Client: The target is the cobalamin biosynthesis protein CbiX from the Nitrospinae/Tectomicrobia group, possibly a single domain of it.

Target sequence: MPKTKLAVLLLGHGSQAASANEAMHRVEADLRGRHPGWIVESAFLEINRPSIPEGIEICAGWGAERIVLLPYFLHLGNHVAQDLPRLMAEGQARHPGIEIILGPHLGYHPKLAEIVQERLDEALEGVPARA

Starting minibinder: MKYKNVNKKELKEALKLGEKLTKLAKKKGKLTKEQKKAIKKRIKKVKKAIKKGAKTEDIIIMAAALHEMAGRDMPKDKEAQRLFRKFEEIVDEN

Consultant: Every structure and binding verdict here comes from computed predictions of the interface, not from measurement.

Client: The first trial pairs p.Tyr3Lys with p.Asp92Ser in the binder's loops. Tyr3 hydrogen-bonds to target Ser51 and Glu54, and Asp92 forms a salt bridge with target Arg49. What's the predicted effect on binding?

Consultant: Negative. The variant cannot be placed reliably. Losing those polar links may be why, though neither mutation can be singled out. The starting design remains the current lead.

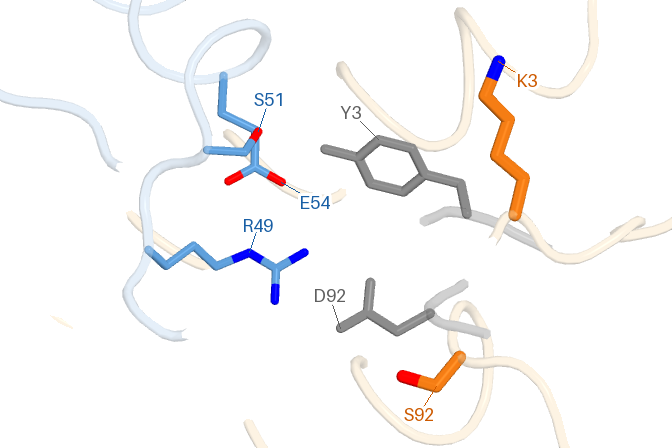
Mutations p.Tyr3Lys and p.Asp92Ser on the earlier pose, with old side chains gray, new ones orange, and target Arg49, Ser51 and Glu54 blue. In every panel, a dashed line is a polar contact in that particular model; the text follows the consensus of the predictions, so the two can differ.

Client: Binder Thr56 and Met62, in helix 3, make no lasting target contact. Hypothetically, would p.Thr56Val with p.Met62Lys make binding worse or better?

Consultant: Far better, by prediction, and both enter the current lead. The binder shifts, and Lys62 grazes target Glu57. Binder Ala38 and Ile39 now meet target Trp62, and binder Arg42 bridges to target Glu57, while some contacts with target Ser51 and Arg94 disappear. The new seating may explain the gain, but neither mutation is tested alone.

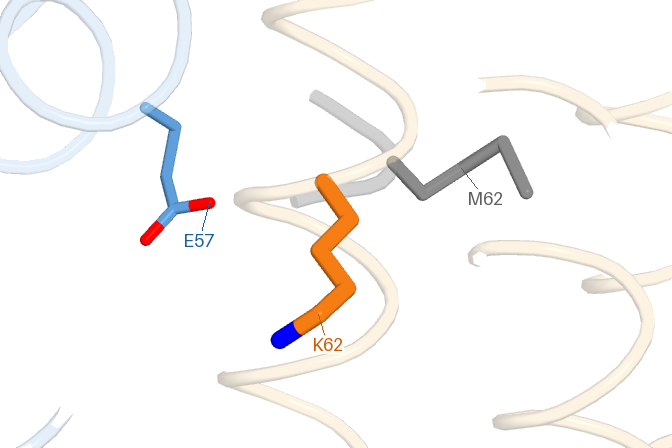
Mutation p.Met62Lys with target Glu57.

Client: Binder Arg72, in helix 3, forms a salt bridge with target Glu41 but lies near the target's like-charged Arg32. Should I expect p.Arg72Trp to leave binding intact, or change it?

Consultant: Expect a change, much for the worse. No dependable pose emerges. The salt bridge probably outweighs the repulsion, and tryptophan may also be too bulky.

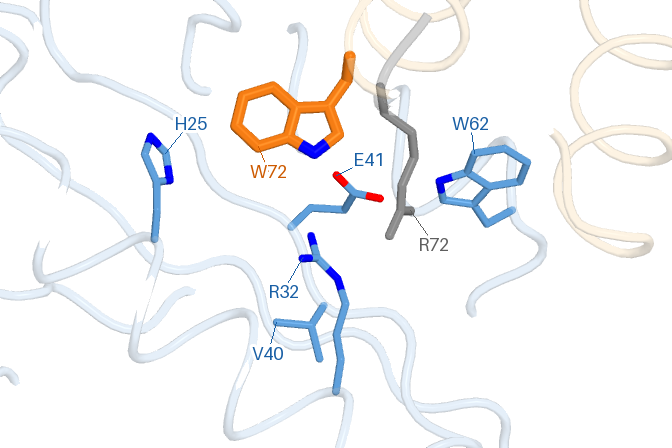
Mutation p.Arg72Trp on the earlier pose, with target Arg32, Glu41 and Trp62.

Client: Binder Ala64, in helix 3, rests against target Glu54, and binder Glu88, in helix 4, just brushes target Arg49. What's the predicted effect of p.Ala64Arg with p.Glu88Leu?

Consultant: Strongly negative, with no clear docking arrangement. Arginine may crowd a tight spot, and leucine removes a negative charge near Arg49. Either could be responsible.

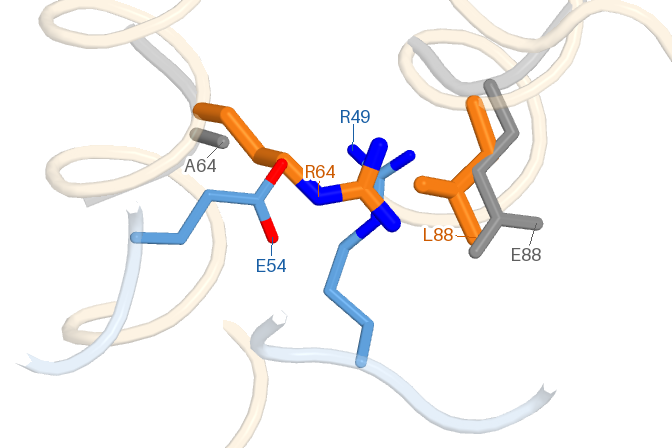
Mutations p.Ala64Arg and p.Glu88Leu on the earlier pose, with target Arg49 and Glu54.

Client: Binder Ile39, in helix 2, lies against target Trp62. Would p.Ile39Tyr make predicted binding worse or better?

Consultant: Far worse. The binder's placement becomes uncertain, perhaps because a tyrosine ring cannot fit where isoleucine does.

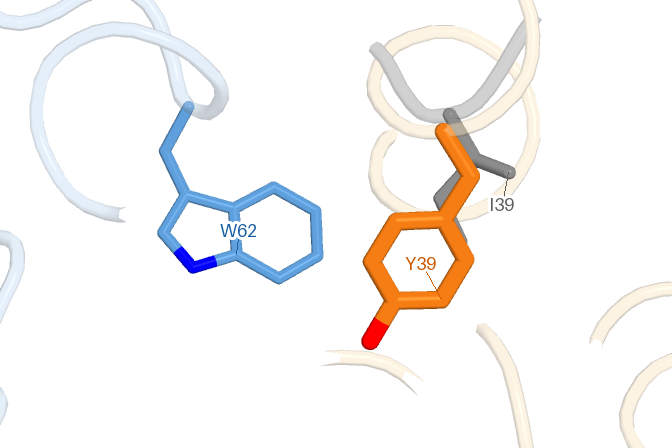
Mutation p.Ile39Tyr on the earlier pose, with target Trp62.

Client: Given binder Glu88's light contact with target Arg49, should I expect p.Glu88Gln to leave binding intact?

Consultant: Expect a large change for the worse. Gln88 holds no consistent target contact. Glutamine is similar in size but neutral, so the attraction to Arg49 probably matters more than the light contact suggests.

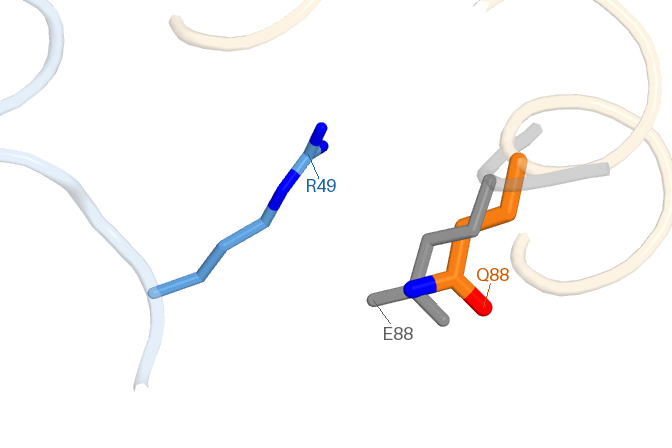
Mutation p.Glu88Gln with target Arg49.

Client: Binder Met69, in helix 3, nestles against target Ile58, Gly61 and Trp62. What's the computed effect of p.Met69Phe?

Consultant: Strongly negative. No trustworthy pose results. Flexible methionine presumably follows this surface in a way that a rigid ring cannot.

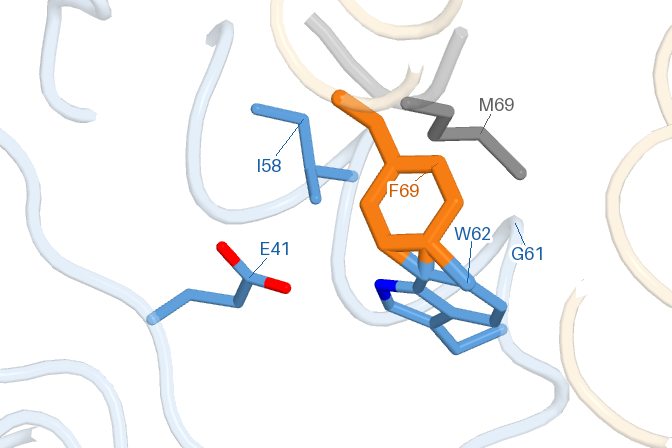
Mutation p.Met69Phe with target Ile58, Gly61 and Trp62.

Client: Binder Lys62 skims target Glu57, and binder Arg72 pairs with target Glu41 near Arg32. Hypothetically, would p.Lys62Tyr with p.Arg72Leu make binding worse or better?

Consultant: Far worse in the prediction, which cannot settle on a placement. Two positive charges near target glutamates are gone. That fits the earlier loss at position 72, although this trial cannot separate the mutations.

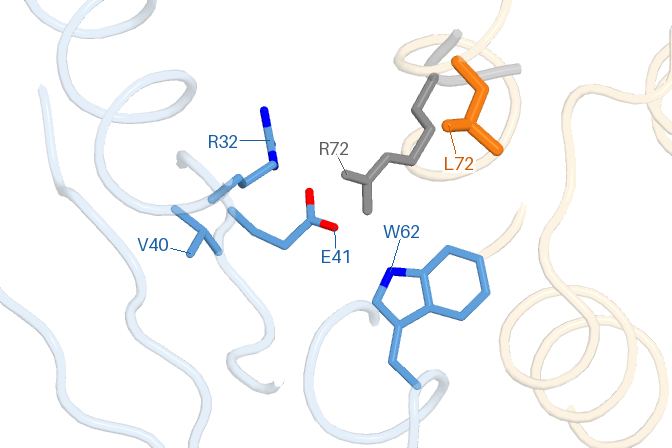
Mutation p.Arg72Leu on the earlier pose, with target Arg32, Glu41 and Trp62.

Client: Binder Glu68, in helix 3, sits against target Arg49, Pro50 and Ile58. Should I expect p.Glu68Met to leave binding intact, or change it?

Consultant: Expect a change for the better, and it joins the current lead. Met68 touches the same residues. A nonpolar chain likely suits proline and isoleucine better, and avoids the cost of stripping water from a carboxylate.

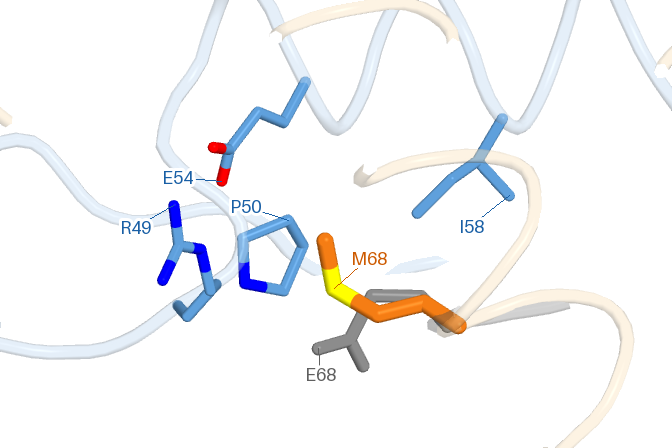
Mutation p.Glu68Met with target Arg49, Pro50, Glu54 and Ile58.

Client: The binder's loop residue Asp92 still bridges to target Arg49. What's the predicted effect of p.Asp92Arg?

Consultant: Negative. Arg92 puts a positive charge beside Arg49, probably turning attraction into repulsion.

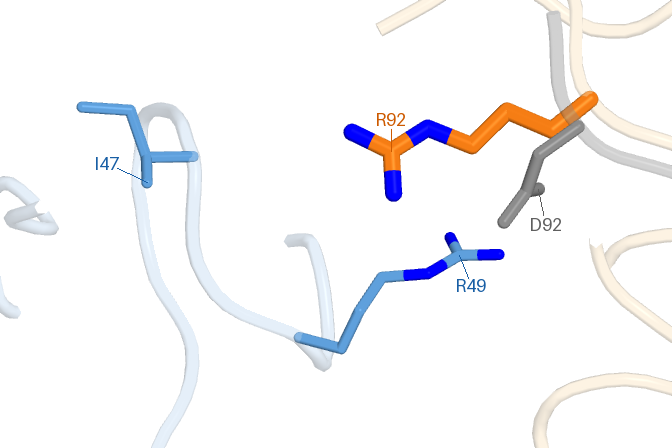
Mutation p.Asp92Arg with target Ile47 and Arg49.

Client: Binder Ile61, in helix 3, contacts target Pro53 and Glu57. Would p.Ile61Phe make modelled binding worse or better?

Consultant: Worse. Phe61 keeps those partners and adds target Glu54, so the contacts don't explain the decline.

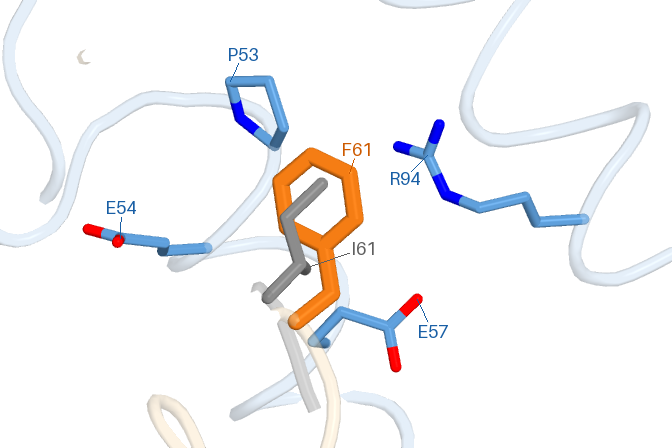
Mutation p.Ile61Phe with target Pro53, Glu54, Glu57 and Arg94.

Client: From that same isoleucine against target Pro53 and Glu57, should I expect p.Ile61Arg to preserve binding or change it?

Consultant: Expect it to stay about intact, so the current lead keeps Ile61. Arg61 reaches target Pro53, Glu54, Glu57 and Arg94. The added contact may be offset by the like charge of Arg94.

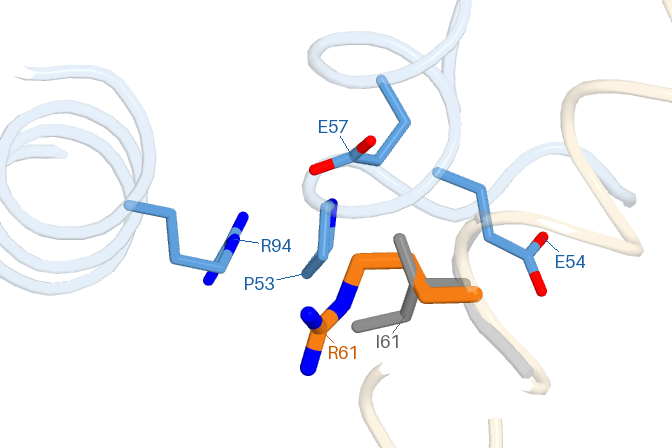
Mutation p.Ile61Arg with target Pro53, Glu54, Glu57 and Arg94.

Client: Binder Arg42, in helix 2, forms a salt bridge with target Glu57 and hydrogen-bonds to its backbone. What's the predicted effect of p.Arg42Gln?

Consultant: Positive, and the current lead takes it up. Gln42 hydrogen-bonds to target Glu57, while the binder's own Glu57 gains a salt bridge with target Arg94. The shorter side chain may let the helices settle more favorably while retaining a polar link.

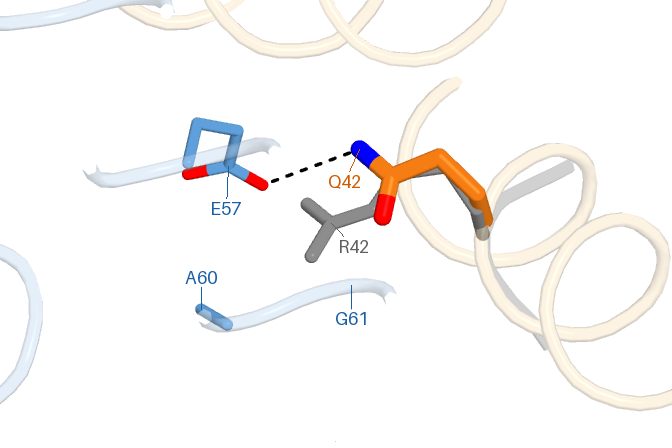
Mutation p.Arg42Gln with target Glu57, Ala60 and Gly61.

Client: Binder Ala65, in helix 3, touches target Glu57 and Ile58, and binder Phe84, in helix 4, leans on target Arg49. Hypothetically, would p.Ala65Tyr with p.Phe84Gln make binding worse or better?

Consultant: Far worse, as modelled. Tyr65 additionally reaches target Gly61, but Gln84 lets go of Arg49. Binder Met1 also leaves Arg49, and binder Gln35 and Ala38 leave target Trp62, despite new contacts with target Ser51 and Arg94. Tyrosine may wedge the surfaces apart, the missing phenyl ring may matter, or both.

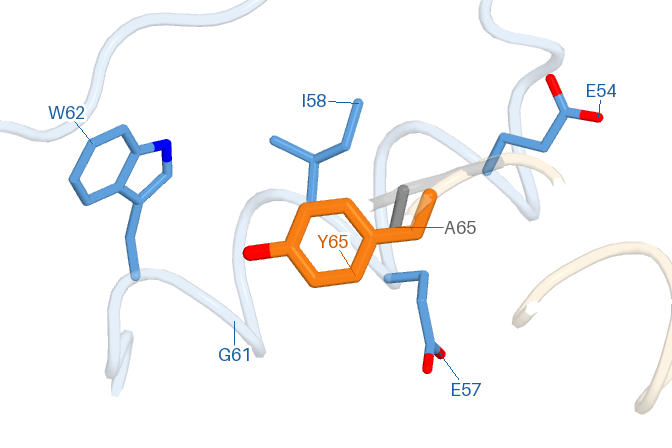
Mutation p.Ala65Tyr with target Glu57, Ile58 and Gly61.

Client: Binder Gln81, in helix 4, has no stable target contact. Should I expect p.Gln81Arg to leave binding intact, or change it?

Consultant: Expect it essentially intact, and the current lead stays as it is. Arg81 finds no steady partner either, presumably because it lies outside the interface.

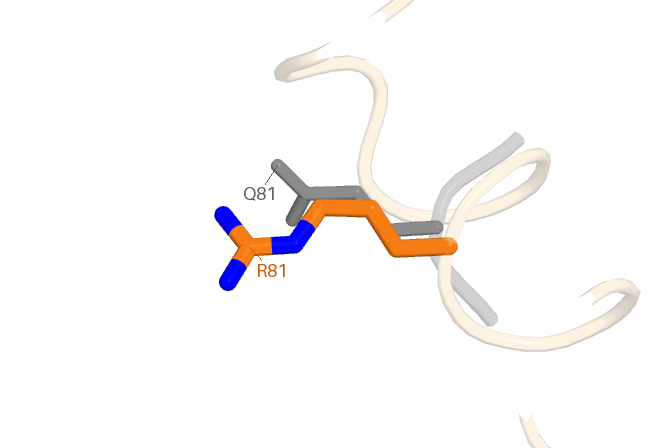
Mutation p.Gln81Arg, with no target residue near enough to draw.

Client: Binder Gln35, in helix 2, rests on target Trp62, and binder Lys62 now presses against target Glu57. What's the predicted effect of p.Gln35Tyr with p.Lys62His?

Consultant: Strongly negative. Tyr35 still meets the tryptophan, but His62 hardly reaches the glutamate. Binder Gln42 loses its hydrogen bond, and binder Glu57 and Asp58 lose their bridges to target Arg94. A shorter, mostly neutral histidine could unsettle this network, though tyrosine's bulk may contribute.

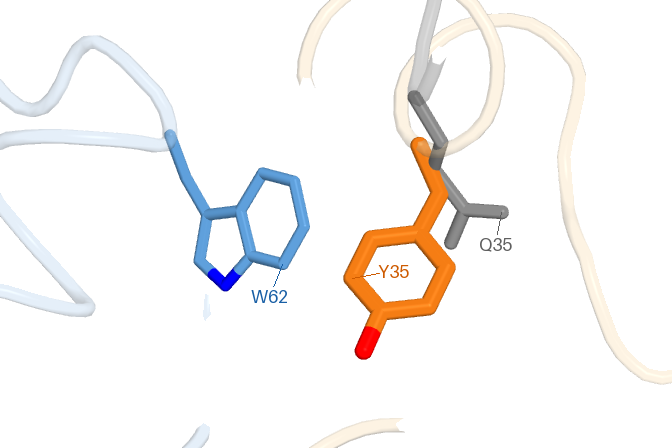
Mutation p.Gln35Tyr with target Trp62.

Client: Which design comes out best overall?

Consultant: The one carrying p.Arg42Gln, p.Thr56Val, p.Met62Lys and p.Glu68Met. Its predicted binding is far better than the starting design's, and its interface is modelled with confidence.

Final sequence: MKYKNVNKKELKEALKLGEKLTKLAKKKGKLTKEQKKAIKKQIKKVKKAIKKGAKVEDIIIKAAALHMMAGRDMPKDKEAQRLFRKFEEIVDEN

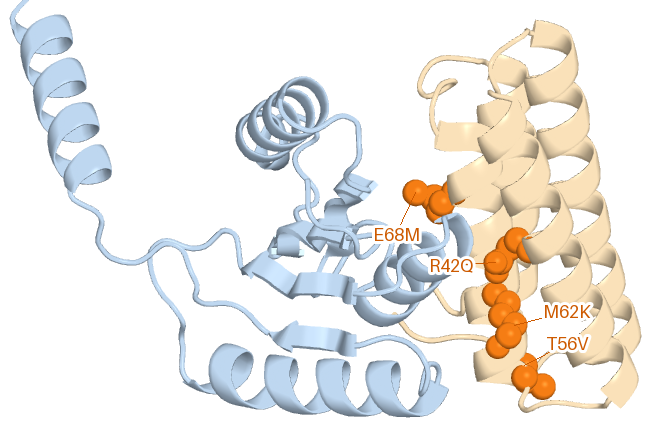
The whole final complex, with the target pale blue, the binder pale orange, and side chains that differ from the start as orange spheres.

Client: What does this target want from a binder?

Consultant: The predictions favor a closely fitting helix 3, with flexible, nonpolar Met68 and Met69 covering target Pro50, Ile58, Gly61 and Trp62. Small residues seem to suit binder positions 64 and 65, though that evidence comes from paired mutations. From helix 2, binder Gln35, Ala38 and Ile39 gather around target Trp62.

Around that core, they favor complementary polar groups: binder Arg72 for target Glu41, acidic residues at 88 and 92 for target Arg49, and binder Glu57 and Asp58 for target Arg94. Target Glu57 is served by glutamine at 42, in preference to arginine, and probably by lysine at 62.

They disfavor removing or reversing the charges at binder positions 72, 88 and 92, and placing aromatic rings at 39, 61 or 69, even where a ring adds contact.